Swaps in a minibinder against an HNH nuclease domain-containing protein

An arginine on a short helix is the landmark of this site on the target, an HNH nuclease domain-containing protein. Around it lie an aspartate, a leucine, a histidine and a neighbouring strand. The binder is a helical protein of 92 residues. All structures and binding effects here are computed predictions, and nothing is measured experimentally.

Target sequence: MAPRRRTGPTDTVRLLVHQRDGGRCVRCDSPRDLTIHHRVNRGMGSSREEWINQPHNLLLVCTTCNSWFEDHPRESYSSGWKVRRPMRPDEMTVIYPGGAEYVLRADGTRARVMPPRRTSAPHSPAGGAR

Starting binder: MKAEEILERLLKEVKELKDDESLRRLAKEALEKISEVIEELESEDEVIEVAAEILEQAREKLPDVSENDYDTFVAIFFRFALEFFKEVRKSR

Backbone model:
Amino acid sequence: MAPRRRTGPTDTVRLLVHQRDGGRCVRCDSPRDLTIHHRVNRGMGSSREEWINQPHNLLLVCTTCNSWFEDHPRESYSSGWKVRRPMRPDEMTVIYPGGAEYVLRADGTRARVMPPRRTSAPHSPAGGAR
Amino acid sequence: MKAEEILERLLKEVKELKDDESLRRLAKEALEKISEVIEELESEDEVIEVAAEILEQAREKLPDVSENDYDTFVAIFFRFALEFFKEVRKSR
Repeated sequence: MAPRRRTGPTDTVRLLVHQRDGGRCVRCDSPRDLTIHHRVNRGMGSSREEWINQPHNLLLVCTTCNSWFEDHPRESYSSGWKVRRPMRPDEMTVIYPGGAEYVLRADGTRARVMPPRRTSAPHSPAGGAR
Repeated sequence: MKAEEILERLLKEVKELKDDESLRRLAKEALEKISEVIEELESEDEVIEVAAEILEQAREKLPDVSENDYDTFVAIFFRFALEFFKEVRKSR
């Protein structure tokens, strides 16, 4: 029985998110100043969703991009970096650098979403090879 | 091979966080503990499991640190833990 009172993710979950996201910011691919971003925010006080701190709700991002999401809500929601209740984080895909689109899983894995033959407009490439 | 060299590099990056001597102490303790078992680990999944356990136990002794600083510290530490793991396996 752990007597801890912290409400953030466990260290295991943090490390799974780091491994899944390759140690780089999901939006800009920066390897520096990384933090954990909640796609569905923890809300006004009493977020009790069991999944709020699970890997599919979490992204590895740099602190600049973490702040950027609050200034750019339309793009953040359309790219899956933010998710609005009542949608679940595993029901909204996420755009990664290079435009690849993934569904995130609760176990810390991700699944590539293959574009259909007749695609929606692709996202602009973010950051490229670097 | 050289845990001391990896520690020096790790502490340099942690120092760039806000002036928080607690995180440097955590880094030193955590790296020392992982170095005791690193040769027994066979995969990155095992590194994650052991690193999480070490960090969780060591963090219980520290005053509260902001969640953002801790997130960044964990990112830095894990990168060095993986580097250490890979270097140890190459020199087997």

That arginine is target R14, which forms salt bridges with binder E67 and D71. The binder's third and fourth helices lie against the target helix carrying D11, R14, L15, H18 and Q19, and the fourth also reaches target residues D33 to I36. Each trial makes one swap in the parent, the best design so far.

Trial 1. The swap is F78W, in binder helix 4, where the phenylalanine rests against target L15 and H18. The variant scores above the parent. Tryptophan keeps both partners, and its broader ring probably covers more of the leucine and histidine. W78 is carried forward.

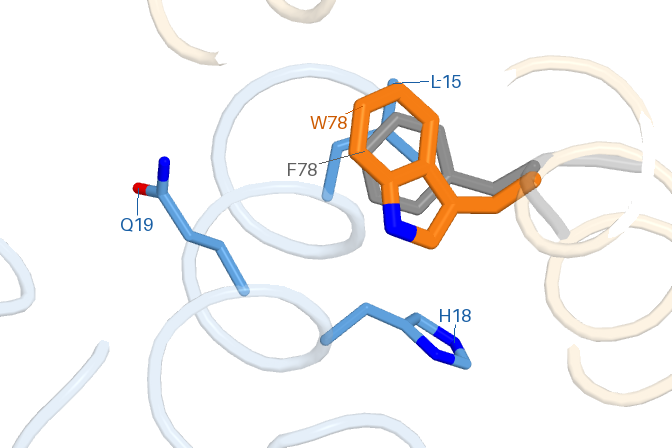
F78W beside target L15, H18 and Q19, with the old side chain in gray, the new one in orange and target residues in blue. The close-ups each come from a single predicted structure, whose polar contacts are dashed; some don't hold up in repeat predictions, and the text doesn't count them.

Trial 2. A51S adds a hydroxyl to a helix 3 alanine that only grazes target L15. The predicted effect is neutral. Serine brushes L15 just as lightly, so a small polar group seems to gain and cost little here. The parent keeps A51.

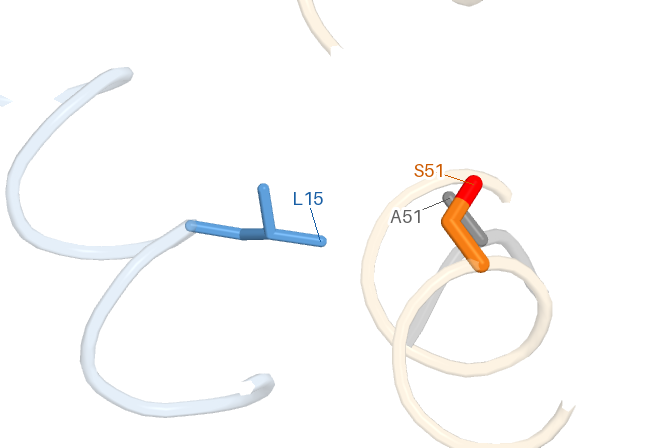
A51S next to target L15.

Trial 3. F77V replaces a helix 4 residue that has no lasting contact with the target. The result is a much poorer predicted binder. Valine does not engage the target either. Elsewhere, binder D45 loses a hydrogen bond to target Q19, and the backbone of binder P63 gains one to target R4. A smaller, β-branched side chain may weaken the packing that holds the binder's helices in place, and F77 stays.

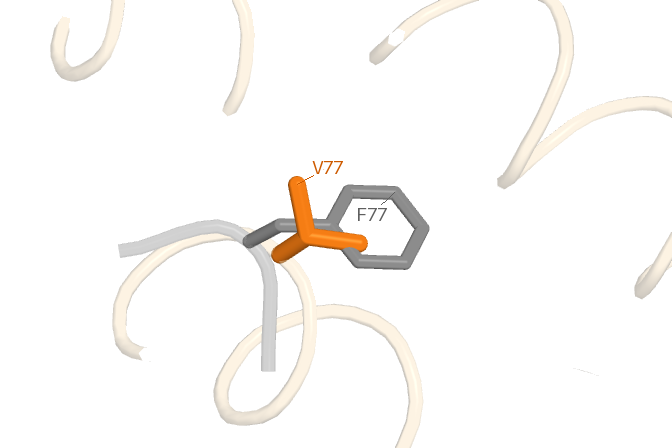
F77V, with no target residue near enough to draw.

Trial 4. In binder helix 2, away from the target, L31I exchanges leucine for its isomer. The variant scores level with the parent. Isoleucine also stays clear of the target, and although binder D71 loses its hydrogen bond to the backbone of target I36, there is no evident cost. Similar size and hydrophobicity probably make either residue acceptable. L31 is retained.

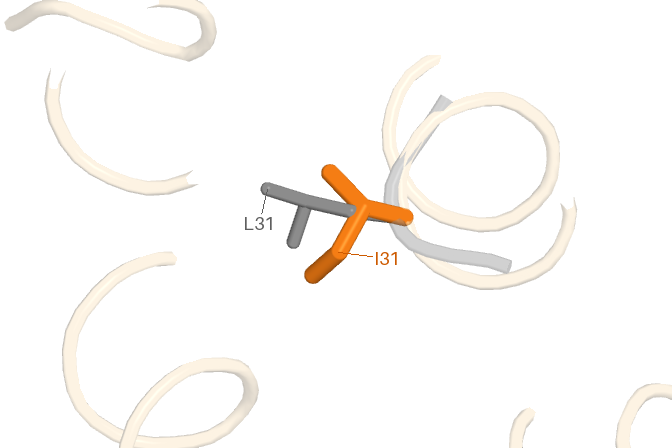
L31I, with no target residue in range.

Trial 5. E67Q removes the charge from the helix 4 glutamate that pairs with target R14 and R42. The predicted effect is negative. Glutamine only skims those arginines and target T7, G8 and P9. Since its shape is nearly that of glutamate, the two lost salt bridges are the likely cause. E67 stays.

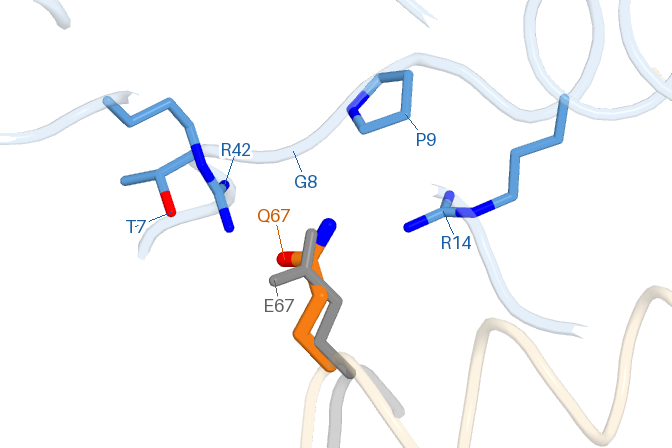
E67Q among target T7, G8, P9, R14 and R42.

Trial 6. Y70N shortens a helix 4 residue that hydrogen-bonds to target D11 and lies against both D11 and R14. This variant is inferior by the score. Asparagine makes only a glancing contact with R14. Binder L55 gains packing with target L15 and binder R59 a salt bridge with D11, while hydrogen bonds from binder D45 to target Q19 and from binder T72 to the target L34 backbone disappear. Asparagine probably cannot replace the tyrosine's reach and flat surface, and the parent keeps Y70.

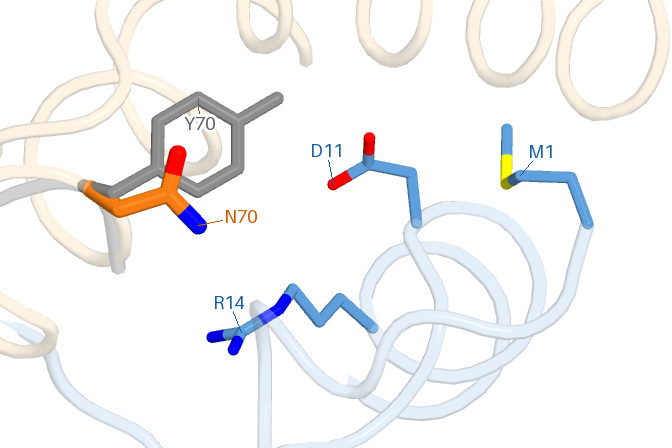
Y70N near target M1, D11 and R14.

Trial 7. L62F changes a leucine in the loop between binder helices 3 and 4, which has no regular partner on the target. The variant scores far below the parent. Phenylalanine finds no partner either. Binder L55 now meets target L15 and the backbone of binder E56 hydrogen-bonds to target D11, while the bond from binder D45 to target Q19 is lost. The ring may disturb the loop and shift helix 3. L62 remains.

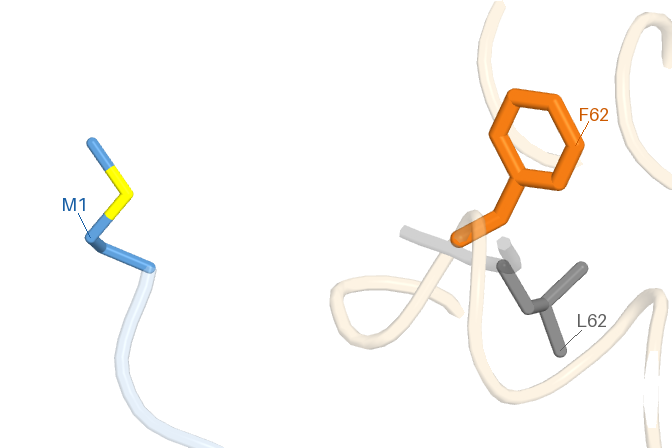
L62F with target M1.

Trial 8. A52R puts a long, charged side chain in helix 3, where alanine fits against target D11 and T12. The predicted effect is strongly negative. The variant cannot be placed reliably on the target, so its contacts are unknown. The helices probably approach too closely here for arginine to fit, even with an aspartate nearby. The parent keeps A52.

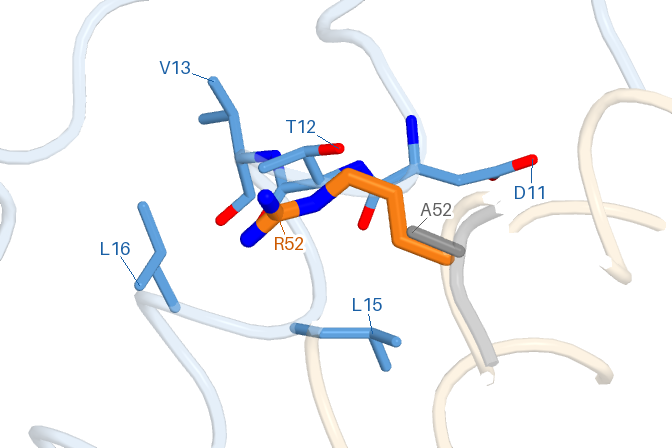
A52R laid onto the parent's pose, with target D11, T12, V13, L15 and L16.

Trial 9. L62W tries tryptophan in place of the loop leucine, which makes no persistent target contact. The variant is a poorer predicted binder, though the drop is smaller than with phenylalanine. Tryptophan forms no stable contact, and binder D71 loses its bond to the target I36 backbone. Both aromatics may suit the loop less well than leucine, but the contacts do not explain why the larger costs less. L62 stays.

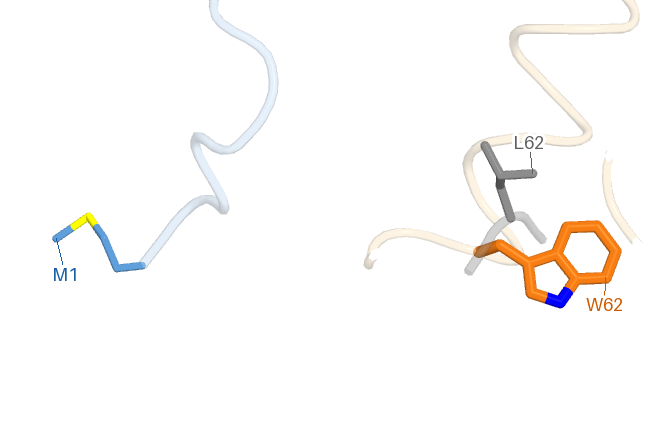
L62W with target M1.

Trial 10. D64E lengthens an acidic residue in the same binder loop, also without a consistent target partner. The score is essentially unchanged. Glutamate picks up no contact, as might be expected if both side chains mostly face solvent. The parent keeps D64.

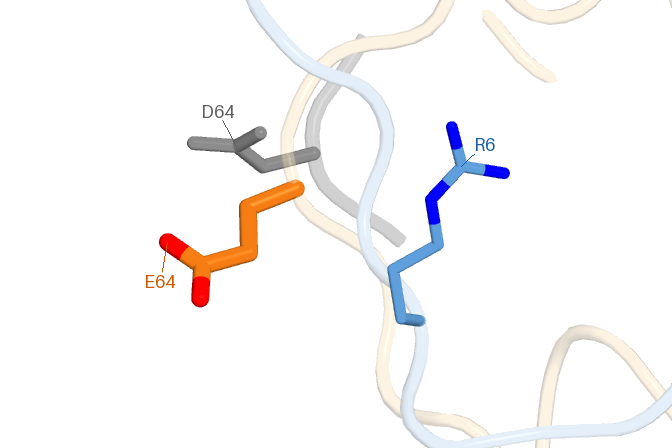
D64E near target R6.

Trial 11. E56K reverses the charge of a helix 3 glutamate that lies against target D11, acid beside acid. By the score, the variant is inferior to the parent. Lysine makes only faint contact with D11 and forms no salt bridge. The lost packing may outweigh any relief of repulsion, and an added positive charge may be unwelcome near the target's arginines. E56 is retained.

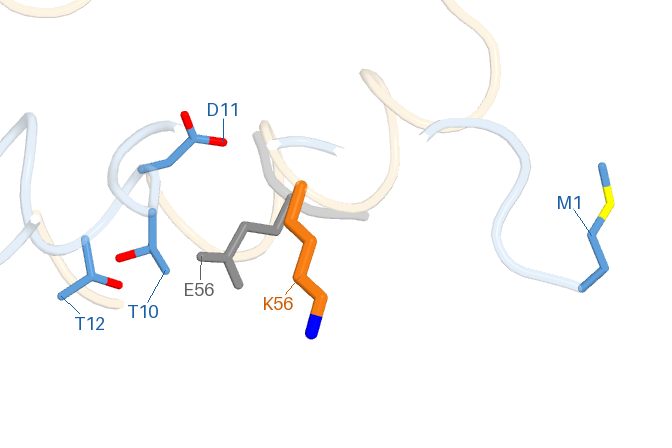
E56K beside target M1, T10, D11 and T12.

Trial 12. N68Y replaces a helix 4 asparagine that, in the current parent, just brushes target T35. The variant and the parent score about alike. Tyrosine settles against target T35 and T63, while binder D45 loses its hydrogen bond to target Q19. These changes may cancel, or extra contact at this edge may be worth little. N68 stays.

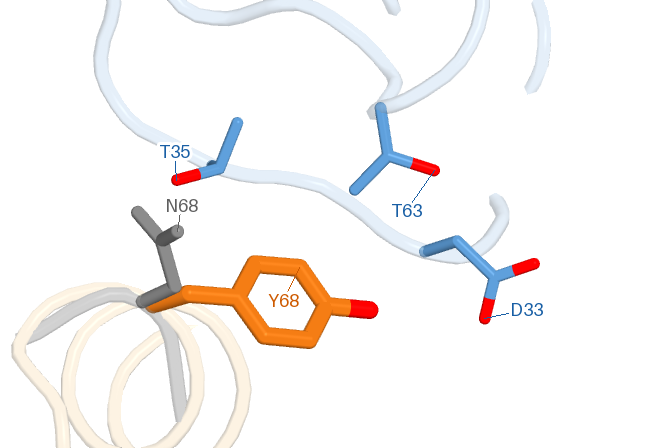
N68Y with target D33, T35 and T63.

Trial 13. D64N neutralizes the loop aspartate, which has no fixed contact with the target. Predicted binding is much the same. Asparagine also goes unpaired, and together with the glutamate result this suggests that neither the charge nor the exact length matters much here. The parent is unchanged.

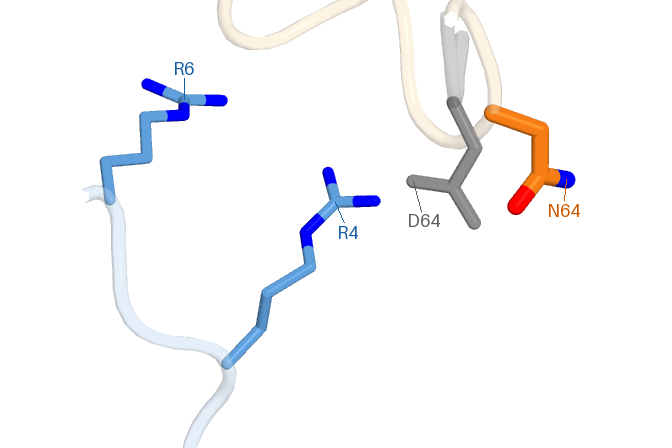
D64N near target R4 and R6.

Trial 14. E67K places a positive charge where glutamate bridges target R14 and R42. The variant scores below the parent. Lysine hydrogen-bonds to the backbone of target I36, but both salt bridges are gone. As with glutamine, the likely problem is the absence of a negative charge between the arginines. E67 remains.

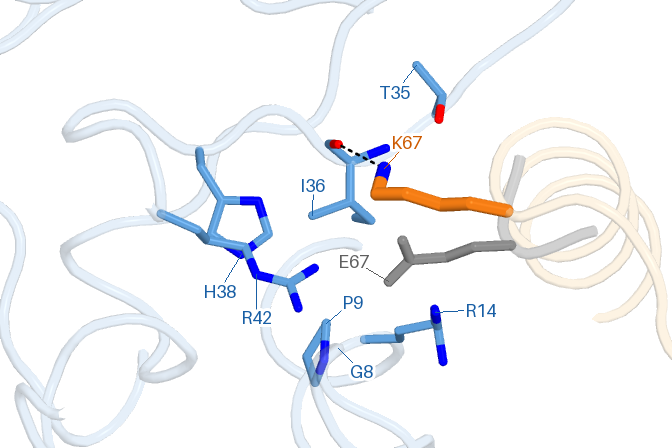
E67K among target G8, P9, R14, T35, I36, H38 and R42.

Trial 15. W78Y exchanges the tryptophan lying against target L15 and H18 for another aromatic. This makes a far poorer predicted binder. Tyrosine touches the same two residues, and binder R59 gains a salt bridge with target D11, so the contacts do not explain the drop. Phenylalanine trails tryptophan by less, which hints that the hydroxyl is poorly accommodated, beyond any cost of a smaller ring. W78 stays.

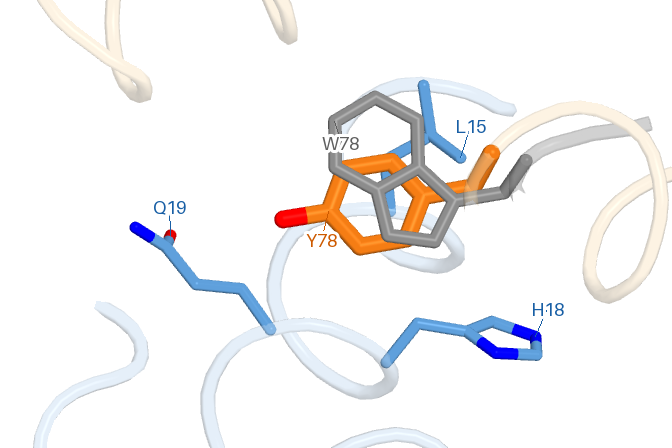
W78Y beside target L15, H18 and Q19.

Trial 16. T72L replaces a helix 4 threonine that hydrogen-bonds to the backbone of target L34. The variant is superior by the score. Leucine gives up that bond and nestles against target D33 and L34. The added nonpolar contact probably outweighs the polar one, and leucine also tends to suit a helix better than threonine. L72 joins W78 in the parent.

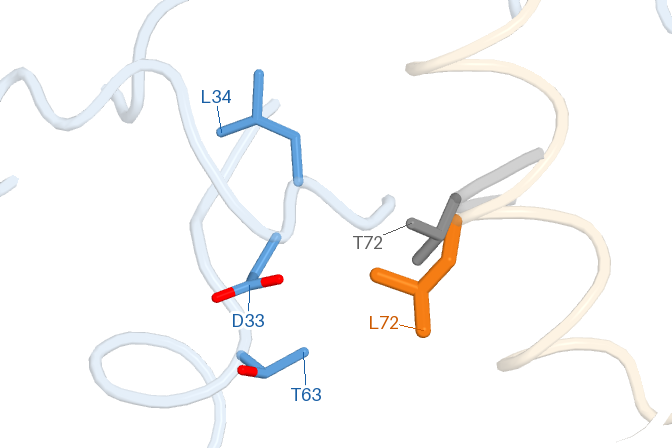
T72L with target D33, L34 and T63.

Trial 17. L55N makes a helix 3 residue polar where leucine presses against target D11. The predicted effect is negative and large. Asparagine hardly reaches D11, and the hydrogen bond between binder D45 and target Q19 is absent. Leucine probably supplies a nonpolar surface that supports both the interface and the binder's own packing. L55 is kept.

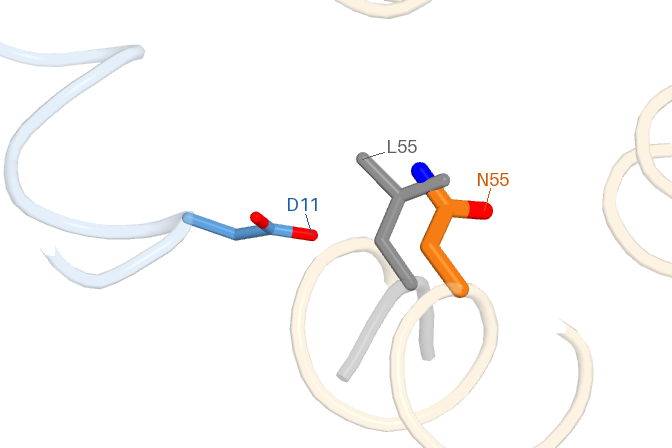
L55N next to target D11.

Trial 18. V47L enlarges a helix 3 valine that makes no sustained contact with the target. The variant scores on a par with the parent. Leucine adds no contact, and the position appears to accept either aliphatic side chain. V47 stays.

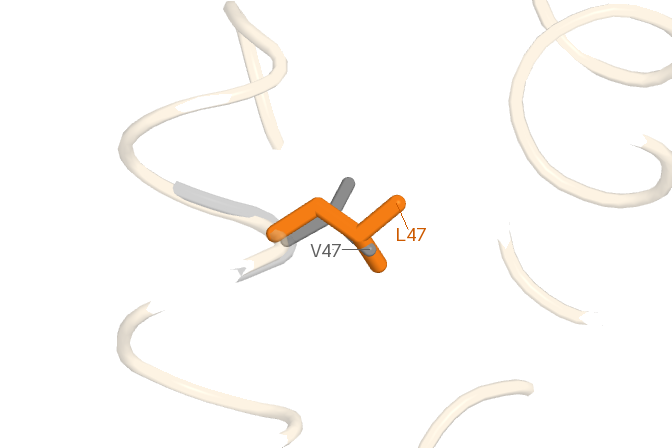
V47L, with no target residue close enough to show.

The best design is the parent from trial 16, carrying F78W and T72L. It is a far better predicted binder than the starting design, and its interface is modelled with confidence.

Final binder: MKAEEILERLLKEVKELKDDESLRRLAKEALEKISEVIEELESEDEVIEVAAEILEQAREKLPDVSENDYDLFVAIFWRFALEFFKEVRKSR

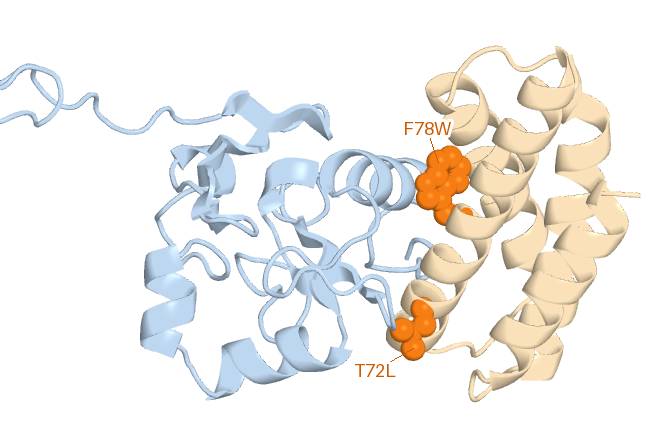
The final complex, with the target pale blue, the binder pale orange and the side chains that differ from the start as orange spheres.

Against this target, the predictions favor an acid at binder position 67 to pair with target R14 and R42. Binder D71 also bridges R14 and hydrogen-bonds to target T35 and I36, though it is not varied here. Around these charges, the favored binder residues are tryptophan at 78 over target L15 and H18, leucine at 72 against target D33 and L34, and tyrosine at 70 across target D11 and R14. Where helix 3 meets target D11, the predictions prefer a small alanine at 52, a nonpolar leucine at 55 and glutamate over lysine at 56.

They disfavor a neutral or positive residue at binder position 67, arginine at 52, asparagine at 55 or 70, and tyrosine at 78. They also favor keeping binder F77 and L62, which probably support the fold from behind the interface. Binder positions 31, 47, 51, 64 and 68 tolerate the swaps tried, with no predicted gain.